Fitting a minibinder to a DUF3291 domain-containing protein

The site on this bacterial DUF3291 domain-containing protein mixes aromatic and aliphatic side chains with arginines, lysines and acidic residues. Nonpolar groups tend to favor burial, while charged groups pay a price for leaving water, so a binder has to deal with both on one surface. Ours is a helical minibinder of 77 residues.

Target sequence: MEFHLAQINIGKMLAPIDSSVMAEFVANLDRINALAENSEGFVWRLKDDSNNATTIKVYNDDLIIVNMSVWEHPDYLFQYVYQSAHVEIFKRRKEWFERMSEMHMVLWYVPAGHKPSVNEAVEKLNFLRNNGETPLAFTFRKRFTAEEAASYNV

Starting binder: MDEFNELLLKLVDYLDDGKDPEEGARLVAKVAKAAGNPYQLRGLVILAKYAKIDPEAVRPYLSEEEFEEFRRAWEER

In silico complex, binder last:
Amino acid sequence: MEFHLAQINIGKMLAPIDSSVMAEFVANLDRINALAENSEGFVWRLKDDSNNATTIKVYNDDLIIVNMSVWEHPDYLFQYVYQSAHVEIFKRRKEWFERMSEMHMVLWYVPAGHKPSVNEAVEKLNFLRNNGETPLAFTFRKRFTAEEAASYNV
Amino acid sequence: MDEFNELLLKLVDYLDDGKDPEEGARLVAKVAKAAGNPYQLRGLVILAKYAKIDPEAVRPYLSEEEFEEFRRAWEER
Repeated sequence: MEFHLAQINIGKMLAPIDSSVMAEFVANLDRINALAENSEGFVWRLKDDSNNATTIKVYNDDLIIVNMSVWEHPDYLFQYVYQSAHVEIFKRRKEWFERMSEMHMVLWYVPAGHKPSVNEAVEKLNFLRNNGETPLAFTFRKRFTAEEAASYNV
Repeated sequence: MDEFNELLLKLVDYLDDGKDPEEGARLVAKVAKAAGNPYQLRGLVILAKYAKIDPEAVRPYLSEEEFEEFRRAWEER
């Protein structure tokens, strides 16, 4: 069975999405999302009719924004996150988002063609927070293969 | 355990917490030595540019041939 890599990250904005504080982050969304879509190994990203995920509510908190995407393999996501123009926005994240005390990003494998729901992703993030990195939910600091995930006993 | 990826993540940590420019240059050199292909080297260069690393500061930590390859990647964009 072919597997793809899913990821979600969450951020708590310092101010409402339409504030002057967030304006430069918002101004870059189309460019950064287009960069992901044109990256090798990109499969899918969560978005609404506005071509982004800024209106998708999670945790009943208007200041929480999510980013969720699916890639053919973790290496492609790693390249996008750390080795592309995305780094400019990543480096500046403290200008727009609060420092979070809990893990706020998780990776997991899904069957090819599966588009994860936000609820699925939140369950994976909670699993990571409760258990640390395992083949079922992990980070780039400790990776696993799709085979390890498929054979892992909880 | 890809050595290149582990070293690159240390450079990412340097972006957040690093204060010593020489430490940054040494990390860049280690990542460059671990790069096994041109795509990895290009990715390192992109990150190093955003980290504001002086490419000439990397020179002492690489052989002449290694530095020429690194510098060509730096100039290529």

All structures and outcomes here come from computation, and none has been measured in the laboratory. Each step makes one or more changes to the incumbent, the best design so far, and the changes are carried forward only if the variant does better.

1. The predicted affinity conferred by L8Y+L9E+G43Q trails that of the starting design by a wide margin. In the binder's first helix, L8 rests against target F78 and Q83, and L9 against target F78, Y82, F140 and R141; G43, in the third helix, grazes target Q83. The variant cannot be placed reliably. Burying a carboxylate among aromatic rings is a plausible cost, though either of the enlarged side chains could also interfere.

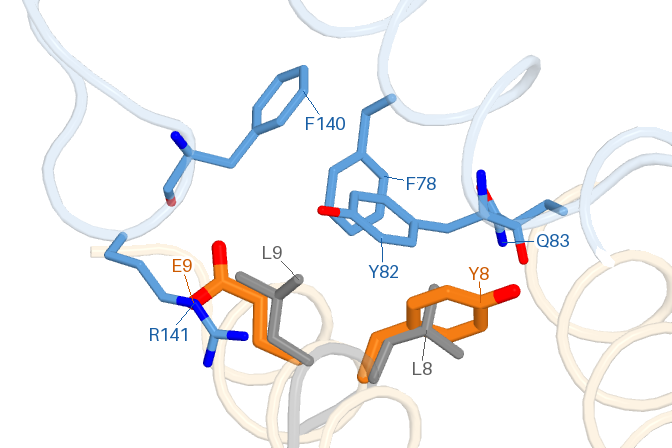
L9E and L8Y are laid onto the earlier pose, with old side chains gray, new ones orange, and target F78, Y82, Q83, F140 and R141 blue. These views use one predicted model apiece and draw its polar contacts as dashes; a bond that most other predictions lack is treated as absent in the text.

2. What L15Y produces is weaker predicted binding. Binder L15, on the first helix, only brushes target V87, yet with tyrosine there the model finds no dependable binding position. A lightly engaged residue may still lack room for a rigid ring.

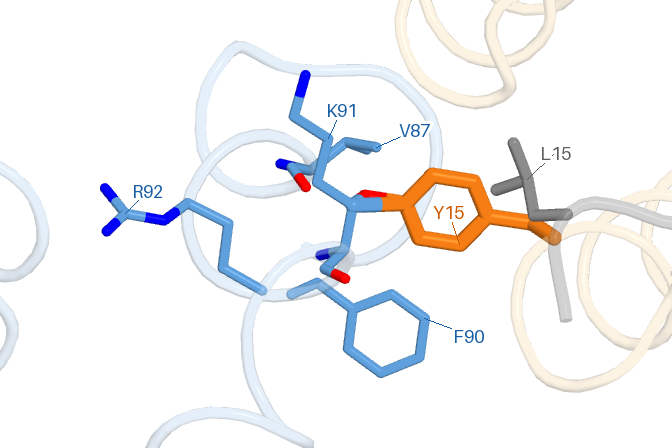
L15Y is shown beside target V87, F90, K91 and R92.

3. The binder bearing N5W underperforms the incumbent in the prediction. Binder N5 lies against target F78 near the start of the first helix. Tryptophan could in principle stack on that ring, but no convincing complex emerges, suggesting that it is too bulky or too nonpolar for this spot.

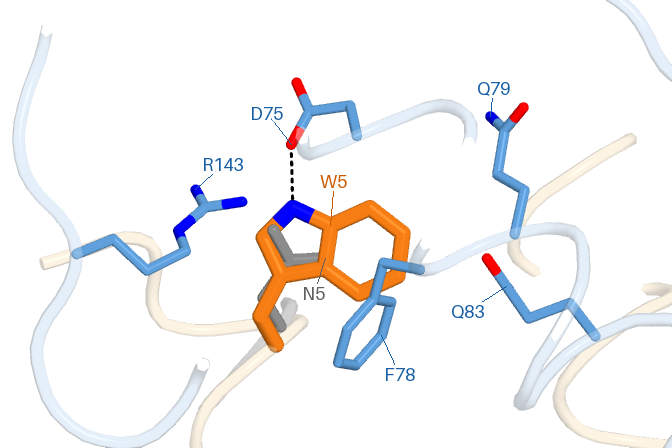
N5W is shown with target D75, F78, Q79, Q83 and R143.

4. Set against the incumbent, the N5Q variant shows superior predicted binding. Glutamine keeps the contact with target F78 and adds hydrogen bonds to target D75 and R143. Its extra methylene probably brings the amide within reach of partners that asparagine misses. N5Q is carried forward.

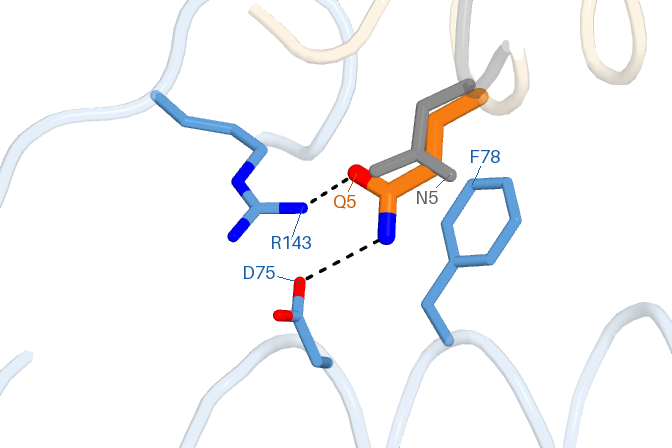
N5Q is shown with target D75, F78 and R143.

5. The modelled grip of the D16S+Y39F+Y50Q variant loosens greatly. In the incumbent, binder D16 forms a salt bridge with target R93. On the third helix, Y39 skims target Q83, while Y50 covers target V87, E88 and K91 and has a backbone hydrogen bond with that lysine. The variant has no trustworthy placement. Losing the charge or the broad ring could explain this, but their effects cannot be separated.

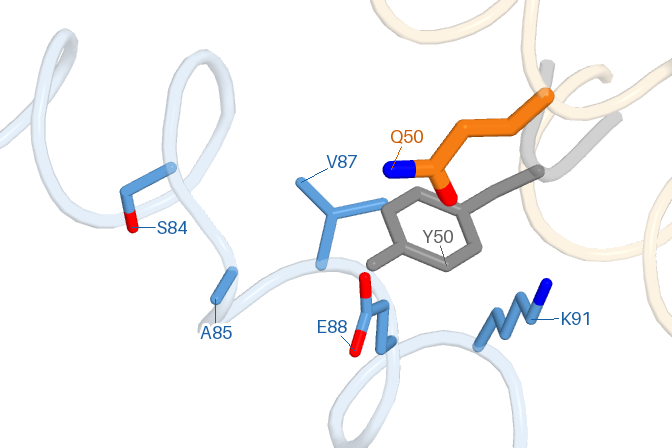
Y50Q is shown with target S84, A85, V87, E88 and K91.

6. With D13Q+K52E, the binder is predicted to hold the target more loosely. Binder loop residue 52 goes from a glancing contact with target K91 to a salt bridge. However, Q13 gives up the bridge that D13 makes to target R141, and binder L9 loses that arginine too. The new ion pair seems a poor exchange for the old.

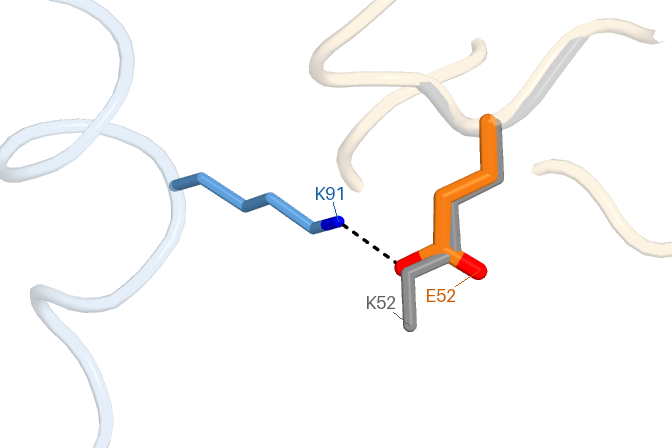
K52E is shown next to target K91.

7. The computed affinity conferred by Y50R falls far below the incumbent's. The tyrosine lying across target V87, E88 and K91 is removed, and no reliable complex is found. Arginine might pair with target E88, but it also brings positive charge toward target K91. This isolated change shows that position 50 is sensitive, perhaps to both charge and loss of the ring.

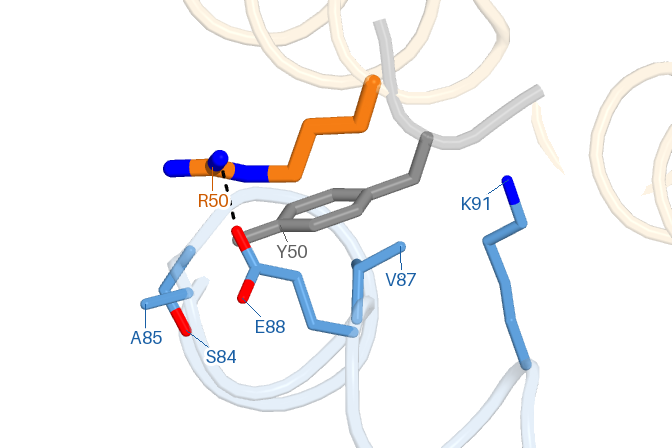
Y50R is shown with target S84, A85, V87, E88 and K91.

8. What Q5F+G43A+K52V produces is much weaker predicted binding. Phenylalanine cannot make the hydrogen bonds of binder Q5 to target D75 and R143. Alanine adds bulk where binder G43 approaches target Y82 and Q83, and valine replaces a lysine that hardly meets target K91. With the variant's position unresolved, the missing amide is only one suspect.

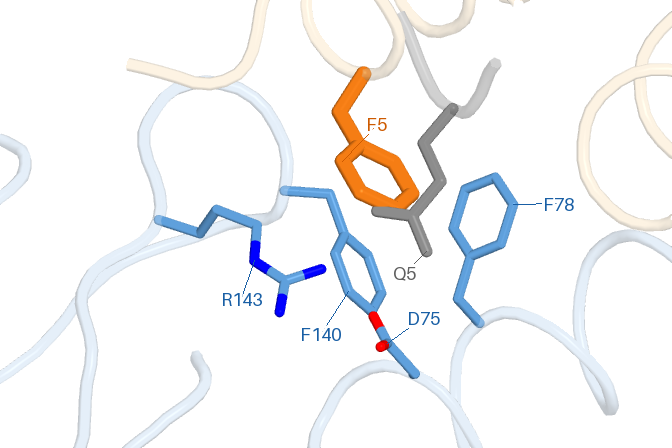
Q5F is shown with target D75, F78, F140 and R143.

9. The binder bearing I46E is predicted to underperform the incumbent. On the third helix, I46 sits against target Q83 and S84, whereas E46 meets target V87 and bridges to K91, close to the like charge of E88. The binder shifts: its D17 pairs with target R99, its L8 reaches target Y82 and its L47 target F90. Meanwhile L8 leaves target Q83, and Y50 leaves target V87 and E88. Lost packing and repulsion apparently outweigh the gains.

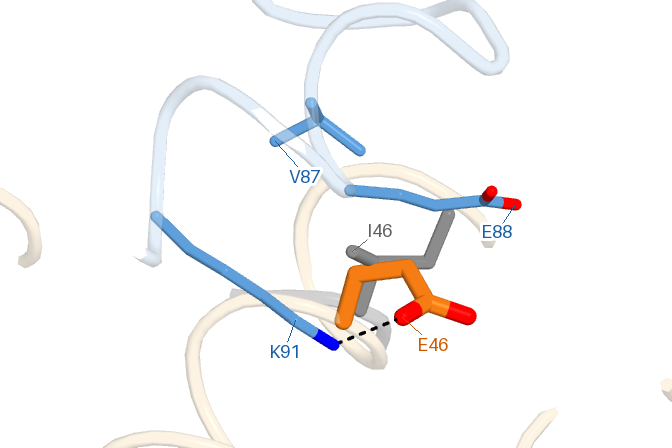
I46E is shown with target V87, E88 and K91, the old binder laid onto the new pose.

10. Compared with the incumbent, the L9W+V12W+I46S variant has inferior modelled binding. Binder W9 keeps the leucine's neighbors and hydrogen-bonds to target Y82. W12 extends beyond the valine's partners, target Y82 and F90, to V87, K91 and R93. S46 surrenders the isoleucine's packing, and the binder moves, gaining links to target K94 and R99 but losing others, including the bond from Q5 to target D75. Larger side chains can touch more of a target without improving the overall fit.

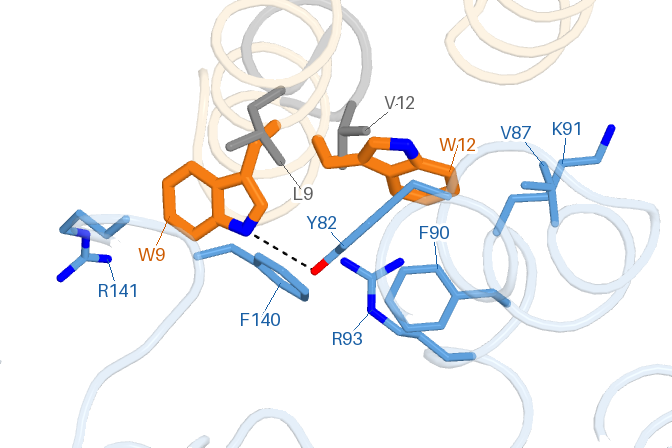
L9W and V12W are shown with target Y82, V87, F90, K91, R93, F140 and R141.

11. The predicted grip of the I46E+L47M+E69R variant tightens. Binder E46 again bridges to target K91, and D17 to target R99. Where L47 meets only target V87, M47 also reaches Y82 and F90, and binder R42 now rests on target S84. R69, on the fifth helix, has no steady target contact. Since I46E alone does worse, one or both companions make the difference, plausibly the flexible methionine fitting against the aromatic rings. All three changes are kept.

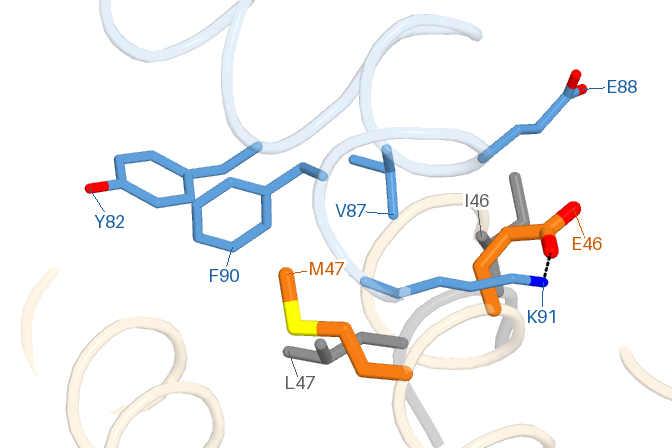
I46E and L47M are shown with target Y82, V87, E88, F90 and K91, the old binder laid onto the new pose.

12. With V31I+A32V, the binder is expected to hold the target more tightly. Both positions lie on the second helix, without steady target contact before or after. Elsewhere, binder L8 gains target Y82 and M47 loses target V87. The contacts do not readily explain the gain, though altered packing within the binder might. This variant becomes the incumbent.

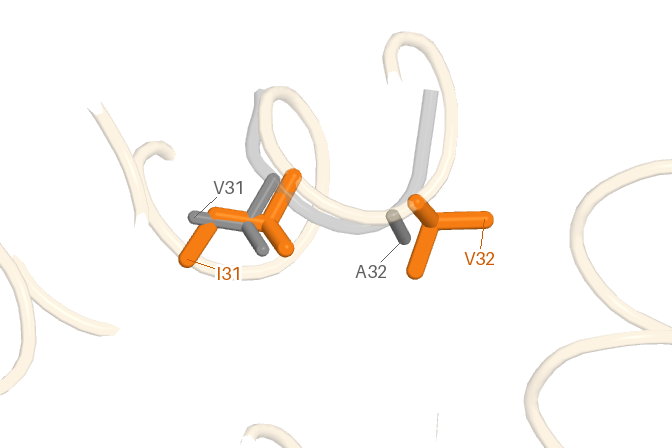
V31I and A32V are shown, with no target residue near enough to draw.

13. The predicted affinity conferred by L9D lags far behind the incumbent's. Binder L9 nestles among target F78, Y82, F140 and R141, and with aspartate no credible complex is obtained. Despite the nearby arginine, this position appears to need nonpolar bulk: a short carboxylate fills less space and is costly to strip of water.

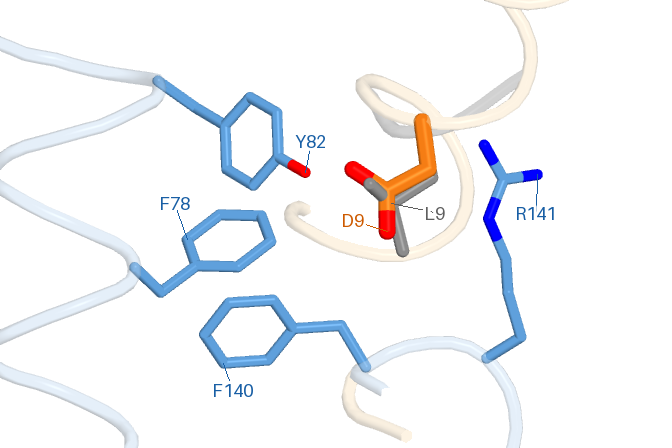
L9D is laid onto the earlier pose, beside target F78, Y82, F140 and R141.

14. What D13E+Y50E produces is weaker computed binding. Binder E13 preserves the bridge to target R141, although L9 loses contact with that residue. In the incumbent, Y50 now lies along target K91 and R92 and hydrogen-bonds to E95. E50 keeps only the K91 packing and puts a negative charge near target E95. Trading a hydrogen bond for repulsion is a likely cost, though it is not isolated here.

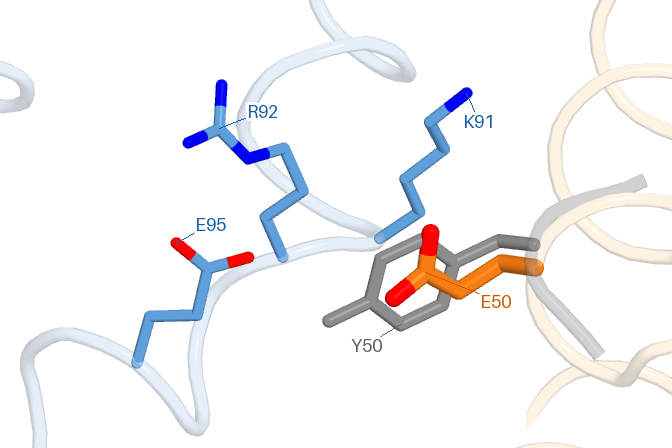
Y50E is shown with target K91, R92 and E95.

15. The binder bearing D17Y+E46K+R77L greatly underperforms the incumbent in the model. Binder Y17 replaces the salt bridge to target R99 with a hydrogen bond and packing. K46 loses the bridge to target K91 and merely grazes target Q83, S84 and A85, while binder position 77 stays out of contact. New contacts, including a bridge from binder D16 to target K94, do not appear to make up for the lost acids.

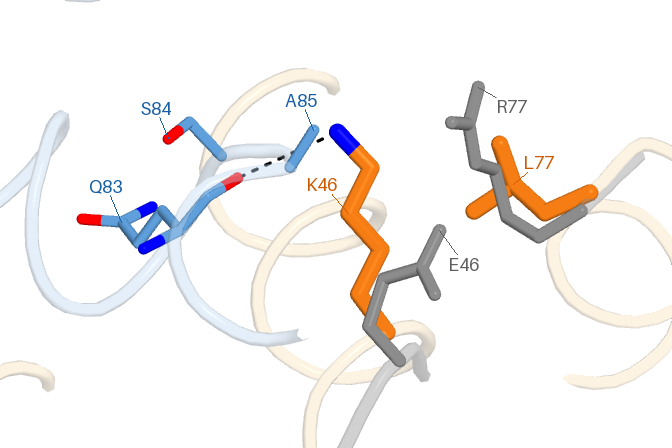
E46K and R77L are shown with target Q83, S84 and A85, the old binder laid onto the new pose.

16. Set against the incumbent, the G43N+Y50F+R77H variant shows far inferior predicted binding. Binder N43 turns glycine's faint contacts into packing on target Q83 and a hydrogen bond to the backbone of target Y82. F50 retains target K91 but loses R92 and E95, and H77 makes no steady contact. Binder Q5, L8 and L15 each lose an interaction as well. The missing hydroxyl may matter, or N43 may wedge the first helix away.

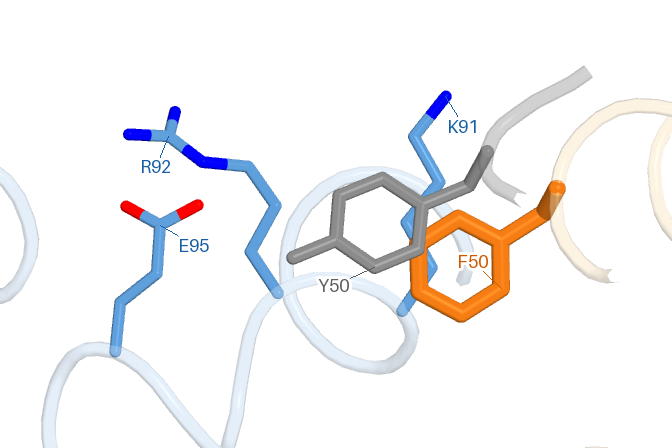
Y50F is shown with target K91, R92 and E95.

17. The computed grip of the D13R+D17F variant loosens sharply. Binder R13 faces target R141 with a like charge where there was a salt bridge, and L9 loses its contact with that arginine. F17 leans on target R99 but cannot pair with its charge as D17 does. Together these suggest that the target's arginines are better met by acids.

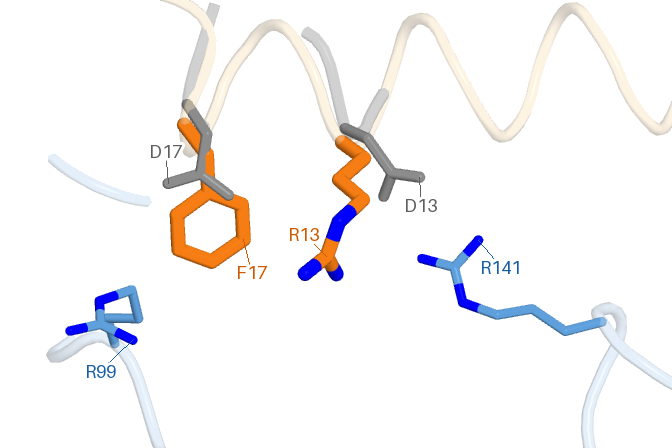
D17F and D13R are shown with target R99 and R141.

18. With R42Q, the binder is predicted to hold the target more loosely. Binder R42, on the third helix, lies over target S84 and A85, whereas Q42 scarcely reaches target Q83. The arginine makes no salt bridge to the target, so its value may lie in its length and packing surface.

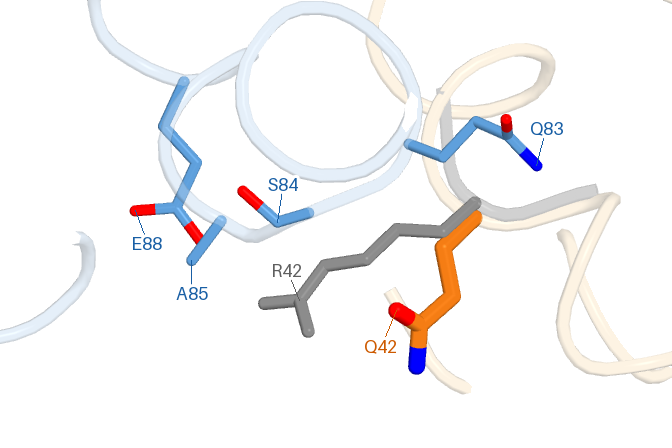
R42Q is shown with target Q83, S84, A85 and E88.

The best design overall is the incumbent from step 12, carrying N5Q+V31I+A32V+I46E+L47M+E69R. Its interface is modelled with confidence, and its predicted binding is far better than that of the start.

Final binder: MDEFQELLLKLVDYLDDGKDPEEGARLVAKIVKAAGNPYQLRGLVEMAKYAKIDPEAVRPYLSEEEFERFRRAWEER

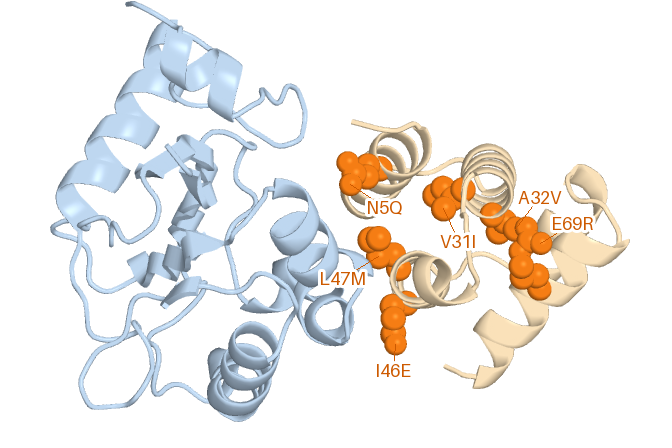
The whole final complex is shown with the target pale blue, the binder pale orange, and side chains that differ from the start as orange spheres.

The predictions favor a binder with a nonpolar center and well-placed polar groups around it. On the first helix, L8, L9 and V12 cover the target's aromatic patch of F78, Y82, F90 and F140. Binder position 5 does best with glutamine, which reaches target D75 and R143. The acids D13, D16 and D17 meet target R141, R93 and R99 respectively, although their support comes only from combined changes.

On the third helix, the predictions favor a long arginine at 42 and tyrosine at 50, whose ring and hydroxyl suit target K91, R92 and E95. Glutamate at 46 pairs with target K91, but is favored only in the company of L47M+E69R. Somewhat larger nonpolar residues at binder positions 31 and 32 help as a pair, away from the interface.

The predictions argue against an acid at binder position 9, tryptophan at 5, tyrosine at 15 and a charged residue at 50. Less certainly, they disfavor enlarging G43 or placing positive charge opposite target R141 or K91. A new salt bridge or a larger contact surface should always be weighed against what it displaces.